# Tuning a minibinder against a Helicobacter Gcp-like protein

The starting design is a helical minibinder of 67 residues, set against a Gcp-like domain-containing protein from Helicobacter.

Target: MRACNLLVVCISSPLYYALYDDDRLLESFSIDDKPSRALPLMYQRLLESSVCVQAIYYASGPGNLSALKLVHIFLQSWAIAGSIPLYATDSFSLCLDSHIPAFGKKYFTLQNCDQIPYEKAPNAYASNLASAKAHITHTLCESPSPRSAFHAPSILPKGRFCLPCEPLYILPPV

Starting design: RRLRLLRDAEDDEEIDAIVDEAFPDASPKSRELAREAFYLIFLVARRADPEIFQKIFRKAIRIFQKL

Structure prediction before any mutation:
Amino acid sequence: MRACNLLVVCISSPLYYALYDDDRLLESFSIDDKPSRALPLMYQRLLESSVCVQAIYYASGPGNLSALKLVHIFLQSWAIAGSIPLYATDSFSLCLDSHIPAFGKKYFTLQNCDQIPYEKAPNAYASNLASAKAHITHTLCESPSPRSAFHAPSILPKGRFCLPCEPLYILPPV
Amino acid sequence: RRLRLLRDAEDDEEIDAIVDEAFPDASPKSRELAREAFYLIFLVARRADPEIFQKIFRKAIRIFQKL
Repeated sequence: MRACNLLVVCISSPLYYALYDDDRLLESFSIDDKPSRALPLMYQRLLESSVCVQAIYYASGPGNLSALKLVHIFLQSWAIAGSIPLYATDSFSLCLDSHIPAFGKKYFTLQNCDQIPYEKAPNAYASNLASAKAHITHTLCESPSPRSAFHAPSILPKGRFCLPCEPLYILPPV
Repeated sequence: RRLRLLRDAEDDEEIDAIVDEAFPDASPKSRELAREAFYLIFLVARRADPEIFQKIFRKAIRIFQKL
């Protein structure tokens, strides 16, 4: 059995996850299925591989509304039941793409990217859901963009994971 | 079927009852999402103490409520 930190990015399909030795990337994976099937499959694969999950890091949003609800419920339930520390950051901090899937053919983008550099995001805005929403100002766009494959960071940026573990909804949850 | 190792008929029955009680007027789509969510809860927490399970359940309900 090996102790790993787990990164989960399930803001749409595919689900991406990665295993870290402390903060160094060991392996990364994708499951090209809807969240309701991908989350249980990830869990089962981790059980079968004798991984002891030491802490969970995940993207809390923005993203597809149903995916956000499911990934949050699953990870919070797992963390509480297993006494596993759970940490959250926004989707833009992890995906390195300027476009995050919203719904249909629409995407969230950072508004005014030159004024809001991710490398210098203040901890205060990252530690509060309302501040995160205000700082991640956005527009919906319809520009067709190929979905970028998620590339797990080679070093897990633990300090960026200081948002509340609640779904980050930029649009009102309907 | 791929999840049968972690799910049985008693879990399905409990999930149906929870969804019916918590969301009696929900649309079929909303009920399906709720069923998926409670299945995920049971997957990781079915052996938890009742106190732990209630804490998880309350948090899940808050995620589904609209504001």

The binder rests on its third and fourth helices. From helix 3, Leu40 and Val44 cover a greasy target patch around Phe74, while Glu36 pairs with the target's Lys34. From helix 4, Ile56, Ala60 and Ile63 follow the target helix bearing Ile73 and Ile80.

All structures and binding effects here come from computation, not measurement. Each round applies swaps to the incumbent, the best design so far.

## Round 1

Problem: What does Ile56→Ala do in binder helix 4?

Solution: It is predicted to diminish binding. Isoleucine reaches the target's Ser77 and Ile80, but alanine reaches only Ser77. The binder's Ile52 picks up Ile80, apparently without replacing the lost hydrophobic packing.

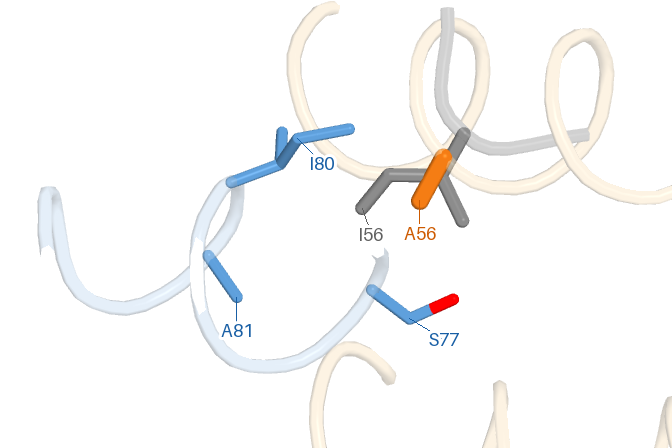
Ile56→Ala near target Ser77, Ile80 and Ala81, with the old side chain gray, the new one orange and target residues blue. Dashes in these pictures mark polar contacts in a single prediction; the text follows the consensus of the predictions, so the two can differ.

## Round 2

Problem: How does Arg2→Met + Ile63→Asn fare?

Solution: The calculation disfavors the pair. Position 2 has no steady target contact either way. Asn63 hydrogen-bonds to the target's His72 and Gln76 but gives up isoleucine's packing against Lys69, Ile73 and Pro167. Those bonds may not repay the lost nonpolar contact, though neither swap is tested alone.

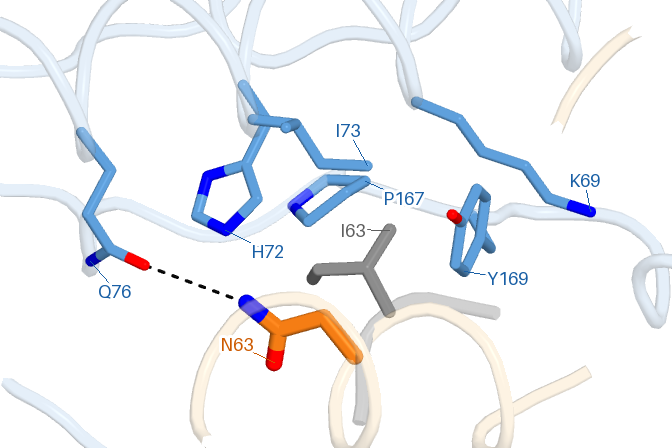
Ile63→Asn among target Lys69, His72, Ile73, Gln76 and Pro167.

## Round 3

Problem: What follows from Glu36→Asn + Leu40→Val + Lys66→Arg?

Solution: The modelled interface deteriorates sharply. Neutral Asn36 loses the salt bridge to target Lys34 and the hydrogen bond to Ser36. The shorter Val40 keeps the target's Pro40 and Phe74 but misses Leu39 and Leu70. Binder position 66 stays peripheral, so the helix 3 losses are the likelier causes.

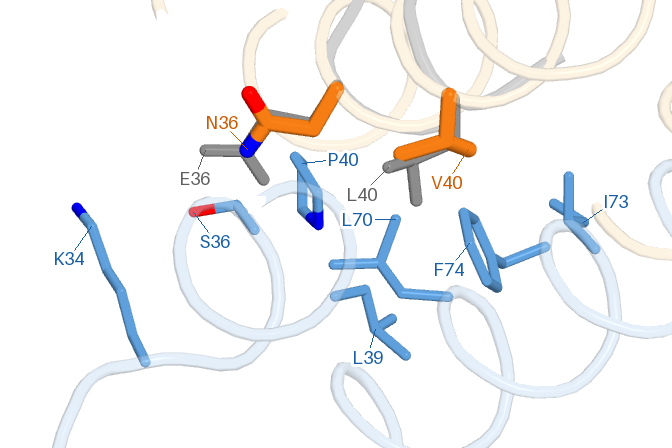
Leu40→Val and Glu36→Asn facing target Lys34, Ser36, Leu39, Leu70 and Phe74.

## Round 4

Problem: What is the effect of Arg2→Leu + Val44→Ala?

Solution: This variant is predicted to bind more weakly. Position 2 again stays off the target. Ala44 retains the target's Phe74, Ser77 and Trp78 but loses Tyr43. A lone methyl group probably underfills this aromatic hollow, even with the binder's Leu43 now touching Phe74.

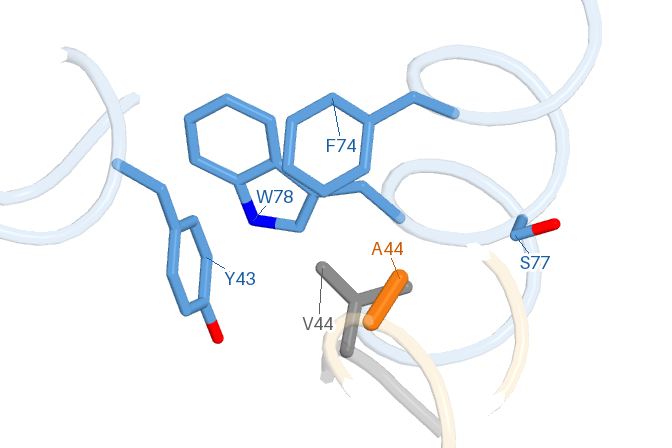
Val44→Ala beside target Tyr43, Phe74, Ser77 and Trp78.

## Round 5

Problem: What happens with Lys55→Glu + Leu67→Asn?

Solution: The predicted effect is positive, and this becomes the incumbent. Lys55 lay against target Ile80, which Glu55 only grazes. Terminal Leu67 had no steady partner, while Asn67 brushes the target's Lys69 and Tyr169. Such faint contacts do not explain the gain.

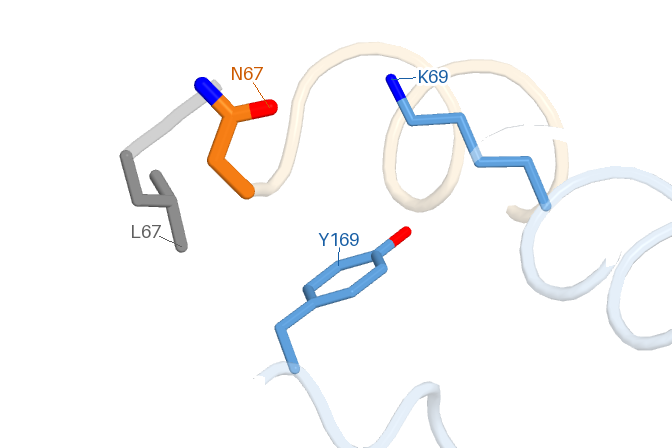
Leu67→Asn near target Lys69 and Tyr169, with the old binder overlaid on the new pose.

## Round 6

Problem: Where does Leu6→Phe + Ala37→Val + Ala60→Met lead?

Solution: The calculation strongly disfavors it. Position 6 remains away from the target. Positions 37 and 60 still meet target Ile73, gaining no partners for their added bulk, and binder Leu40 loses target Leu70. Crowding around Ile73 is a plausible cause.

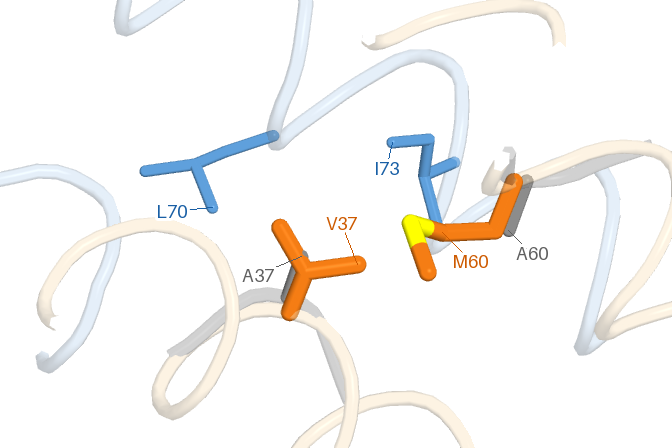
Ala37→Val and Ala60→Met around target Leu70 and Ile73.

## Round 7

Problem: How does the interface respond to Leu33→Met + Ile52→Val + Phe64→Arg?

Solution: Predicted binding falls steeply. Met33 keeps leucine's target partners, Ser66 and Leu70, and Val52 settles against Ile80. Arg64, however, loses Phe64's backbone hydrogen bond to target Lys69. Binder Ile63 also leaves Ile73, and binder Lys66 loses a salt bridge to target Glu166. A positive charge near Lys69 may unsettle this end of the binder.

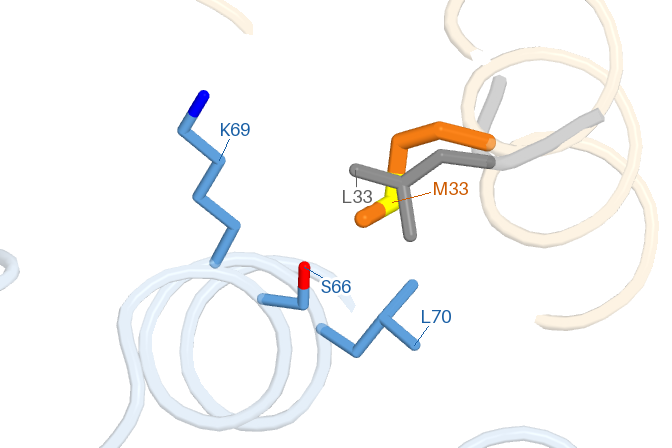
Leu33→Met beside target Ser66, Lys69 and Leu70.

## Round 8

Problem: What does Leu3→Glu do in binder helix 1?

Solution: Predicted binding is essentially unchanged, so the incumbent stays. In the incumbent's model, Leu3 touches the target's Arg37 and Leu41. Glutamate drops these contacts, and binder Phe64's backbone bond to Lys69 disappears, at no evident cost.

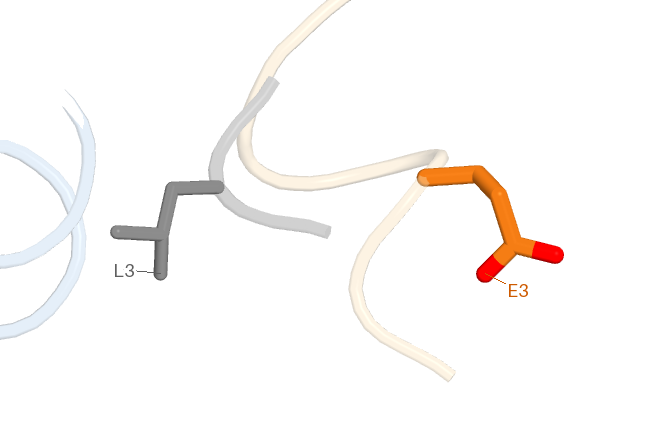
Leu3→Glu, with the old binder overlaid on the new pose and no target residue close enough to draw.

## Round 9

Problem: What comes of Glu36→Trp + Ala37→Leu + Val44→Phe?

Solution: The predicted effect is strongly negative. The original residues touch the target's Ser36, Ile73 and the hollow around Phe74, respectively. The variant cannot be placed reliably, so its contacts are unknown. Enlarging all three may prevent helix 3 from seating.

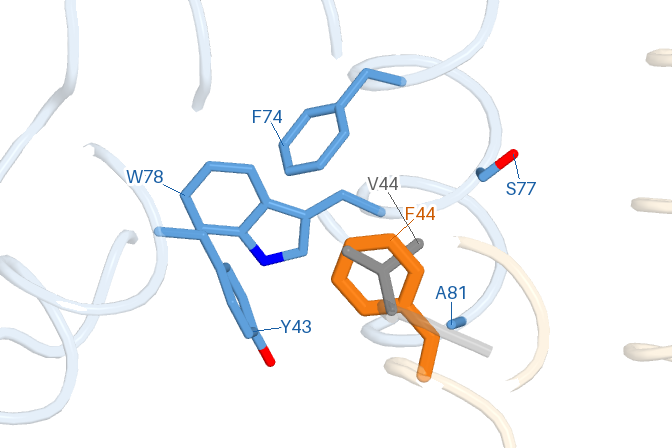
Val44→Phe with target Tyr43, Phe74, Ser77, Trp78 and Ala81.

## Round 10

Problem: And what about Leu3→Asp?

Solution: The calculation is indifferent. Like glutamate, aspartate lets go of the target's Arg37 and Leu41. Elsewhere, binder Phe64 trades its backbone bond for packing against Lys69 and Ile73, and binder Lys66 loses its salt bridge. Leucine seems dispensable at position 3, but the incumbent stays.

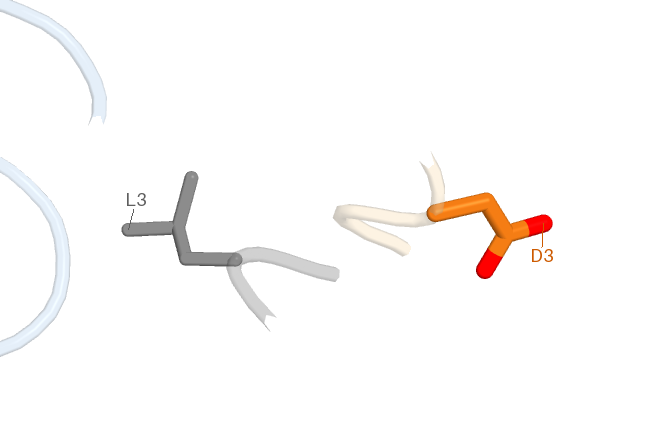
Leu3→Asp, with the old binder overlaid on the new pose and no target residue within drawing range.

## Round 11

Problem: How does Glu36→Gln + Leu40→Met + Ile63→Phe compare?

Solution: The modelled interface holds level, and the swaps are not kept. Gln36 touches target Ser36, as glutamate does in the incumbent. Met40 keeps all of leucine's partners and adds Ser36. Phe63 extends beyond the target's His72 and Ile73 to Lys69 and Pro167. Binder Ala37 and Tyr39 lose contacts, so gains and losses may cancel.

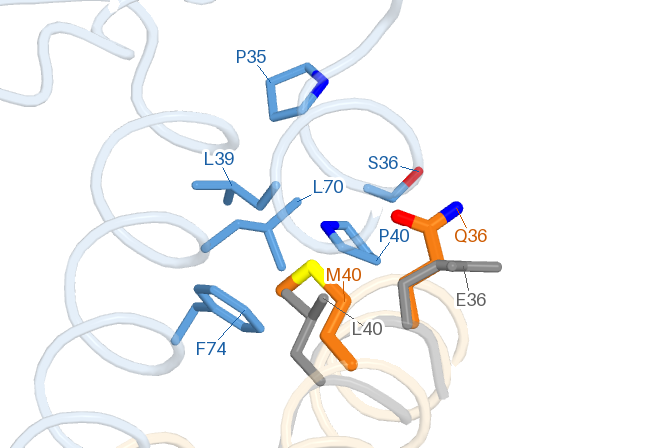
Leu40→Met and Glu36→Gln near target Ser36, Leu39, Pro40, Leu70 and Phe74.

## Round 12

Problem: What does Phe64→Met change at the end of binder helix 4?

Solution: It is predicted to boost binding and becomes the incumbent. Met64 preserves the backbone hydrogen bond to target Lys69 and adds packing against Ile73, while binder Ile63 gains Lys69. A flexible nonpolar chain probably fits here better than a rigid ring or a charged arginine.

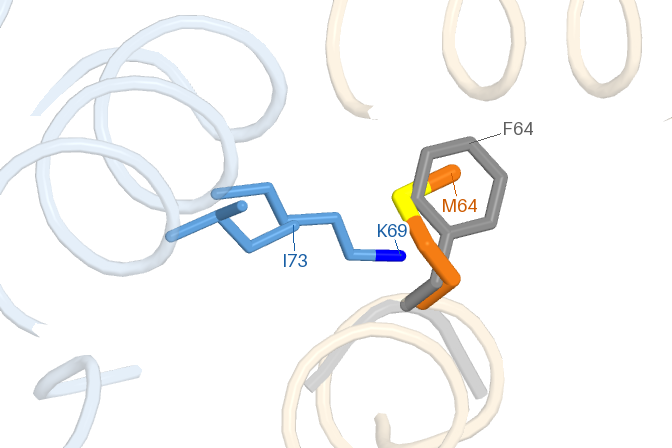
Phe64→Met beside target Lys69 and Ile73.

## Round 13

Problem: Does Ser30→His in binder helix 3 matter?

Solution: The predicted effect is negligible. Neither side chain holds a steady target contact, which probably explains why. Serine stays.

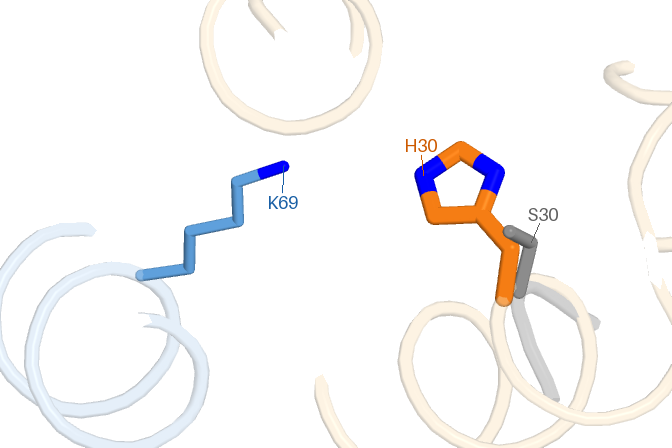
Ser30→His near target Lys69.

## Round 14

Problem: What results from Ala22→His + Ile41→Val + Lys59→Arg?

Solution: The modelled interface improves, giving a new incumbent. Position 22, in helix 2, stays clear of the target. Ile41 pressed against target Ile73, whereas Val41 only skims Ile73 and Ser77. Arg59 lies against Ile80 as lysine did. The contacts offer no clear explanation, and no single swap can take the credit.

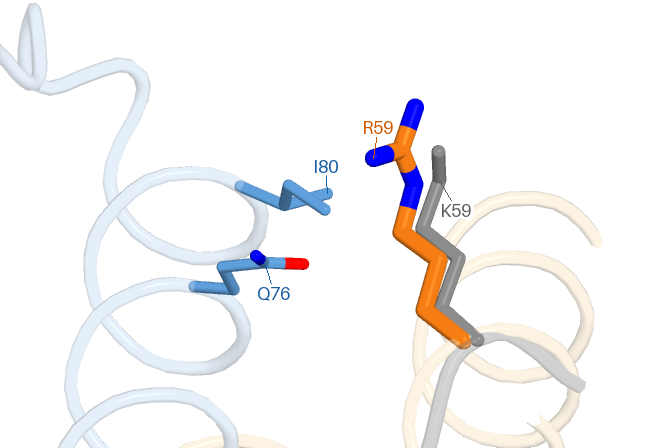
Lys59→Arg beside target Gln76 and Ile80.

## Round 15

Problem: How does Glu36→Tyr + Val44→Arg + Ile56→Val play out?

Solution: The variant is predicted to bind far more weakly, and its pose shifts. Tyr36 loses glutamate's salt bridge to target Lys34 and hydrogen bond to Ser36. Arg44 abandons the target's Phe74, Ser77 and Trp78, touching Tyr43 and Leu47 instead. Val56 loses Ser77, Ile80 and Ala81. A long, charged side chain likely suits the hollow poorly, though any of these swaps could contribute.

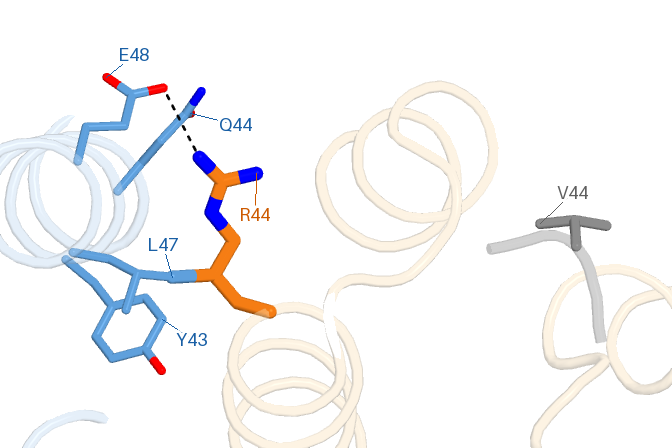
Val44→Arg near target Tyr43, Gln44, Leu47 and Glu48, with the old binder overlaid on the new pose.

## Round 16

Problem: What does Arg59→Leu do in binder helix 4?

Solution: Predicted binding hardly moves, and arginine stays. Leucine touches target Gln76 instead of Ile80, which binder Glu55 now covers. A positive charge therefore seems unnecessary here.

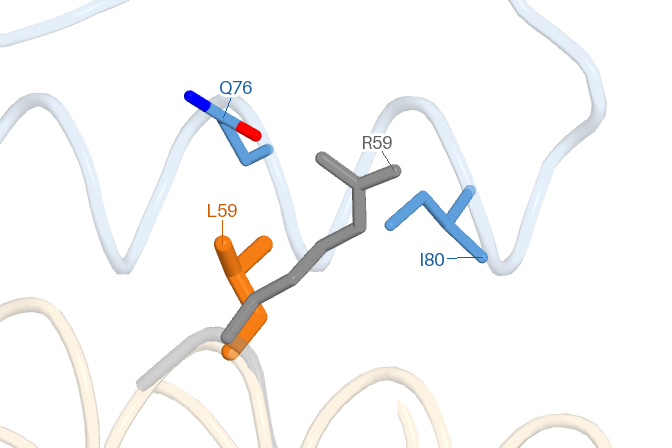
Arg59→Leu beside target Gln76 and Ile80.

## The resulting design

The best design comes from round 14 and carries Ala22→His + Ile41→Val + Lys55→Glu + Lys59→Arg + Phe64→Met + Leu67→Asn. The calculation strongly favors it over the start and models its interface with confidence.

Final design: RRLRLLRDAEDDEEIDAIVDEHFPDASPKSRELAREAFYLVFLVARRADPEIFQEIFRRAIRIMQKN

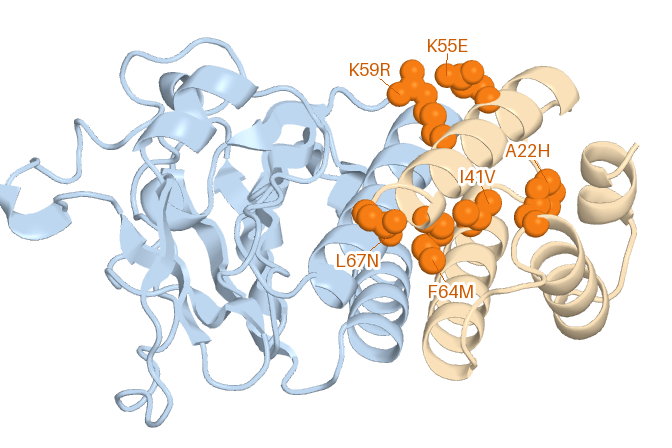
The final complex, with the target pale blue, the binder pale orange and side chains that differ from the start as orange spheres.

## What this target wants

The predictions favor a snug hydrophobic core. In binder helix 3, that means leucine, or possibly methionine, at 40 over the target's Leu70 and Phe74, and valine at 44 in the aromatic hollow. In helix 4, they favor isoleucine at 56 against Ile80, a sizeable nonpolar residue at 63, and methionine at 64 against Ile73. Alanines at binder positions 37 and 60 appear to leave that same Ile73 the room it needs.

At the edges of the final model, binder Glu36 and Lys66 pair with the target's Lys34 and Glu166, although these bridges come and go between models. Binder positions 3, 30 and 59 tolerate the swaps tried.

The calculations argue against shrinking 56. More tentatively, since these swaps came in groups, they suggest avoiding smaller residues at 40 and 44, bulk at 37 and 60, aromatics at 36 and 44, and polar or charged side chains at 44, 63 and 64.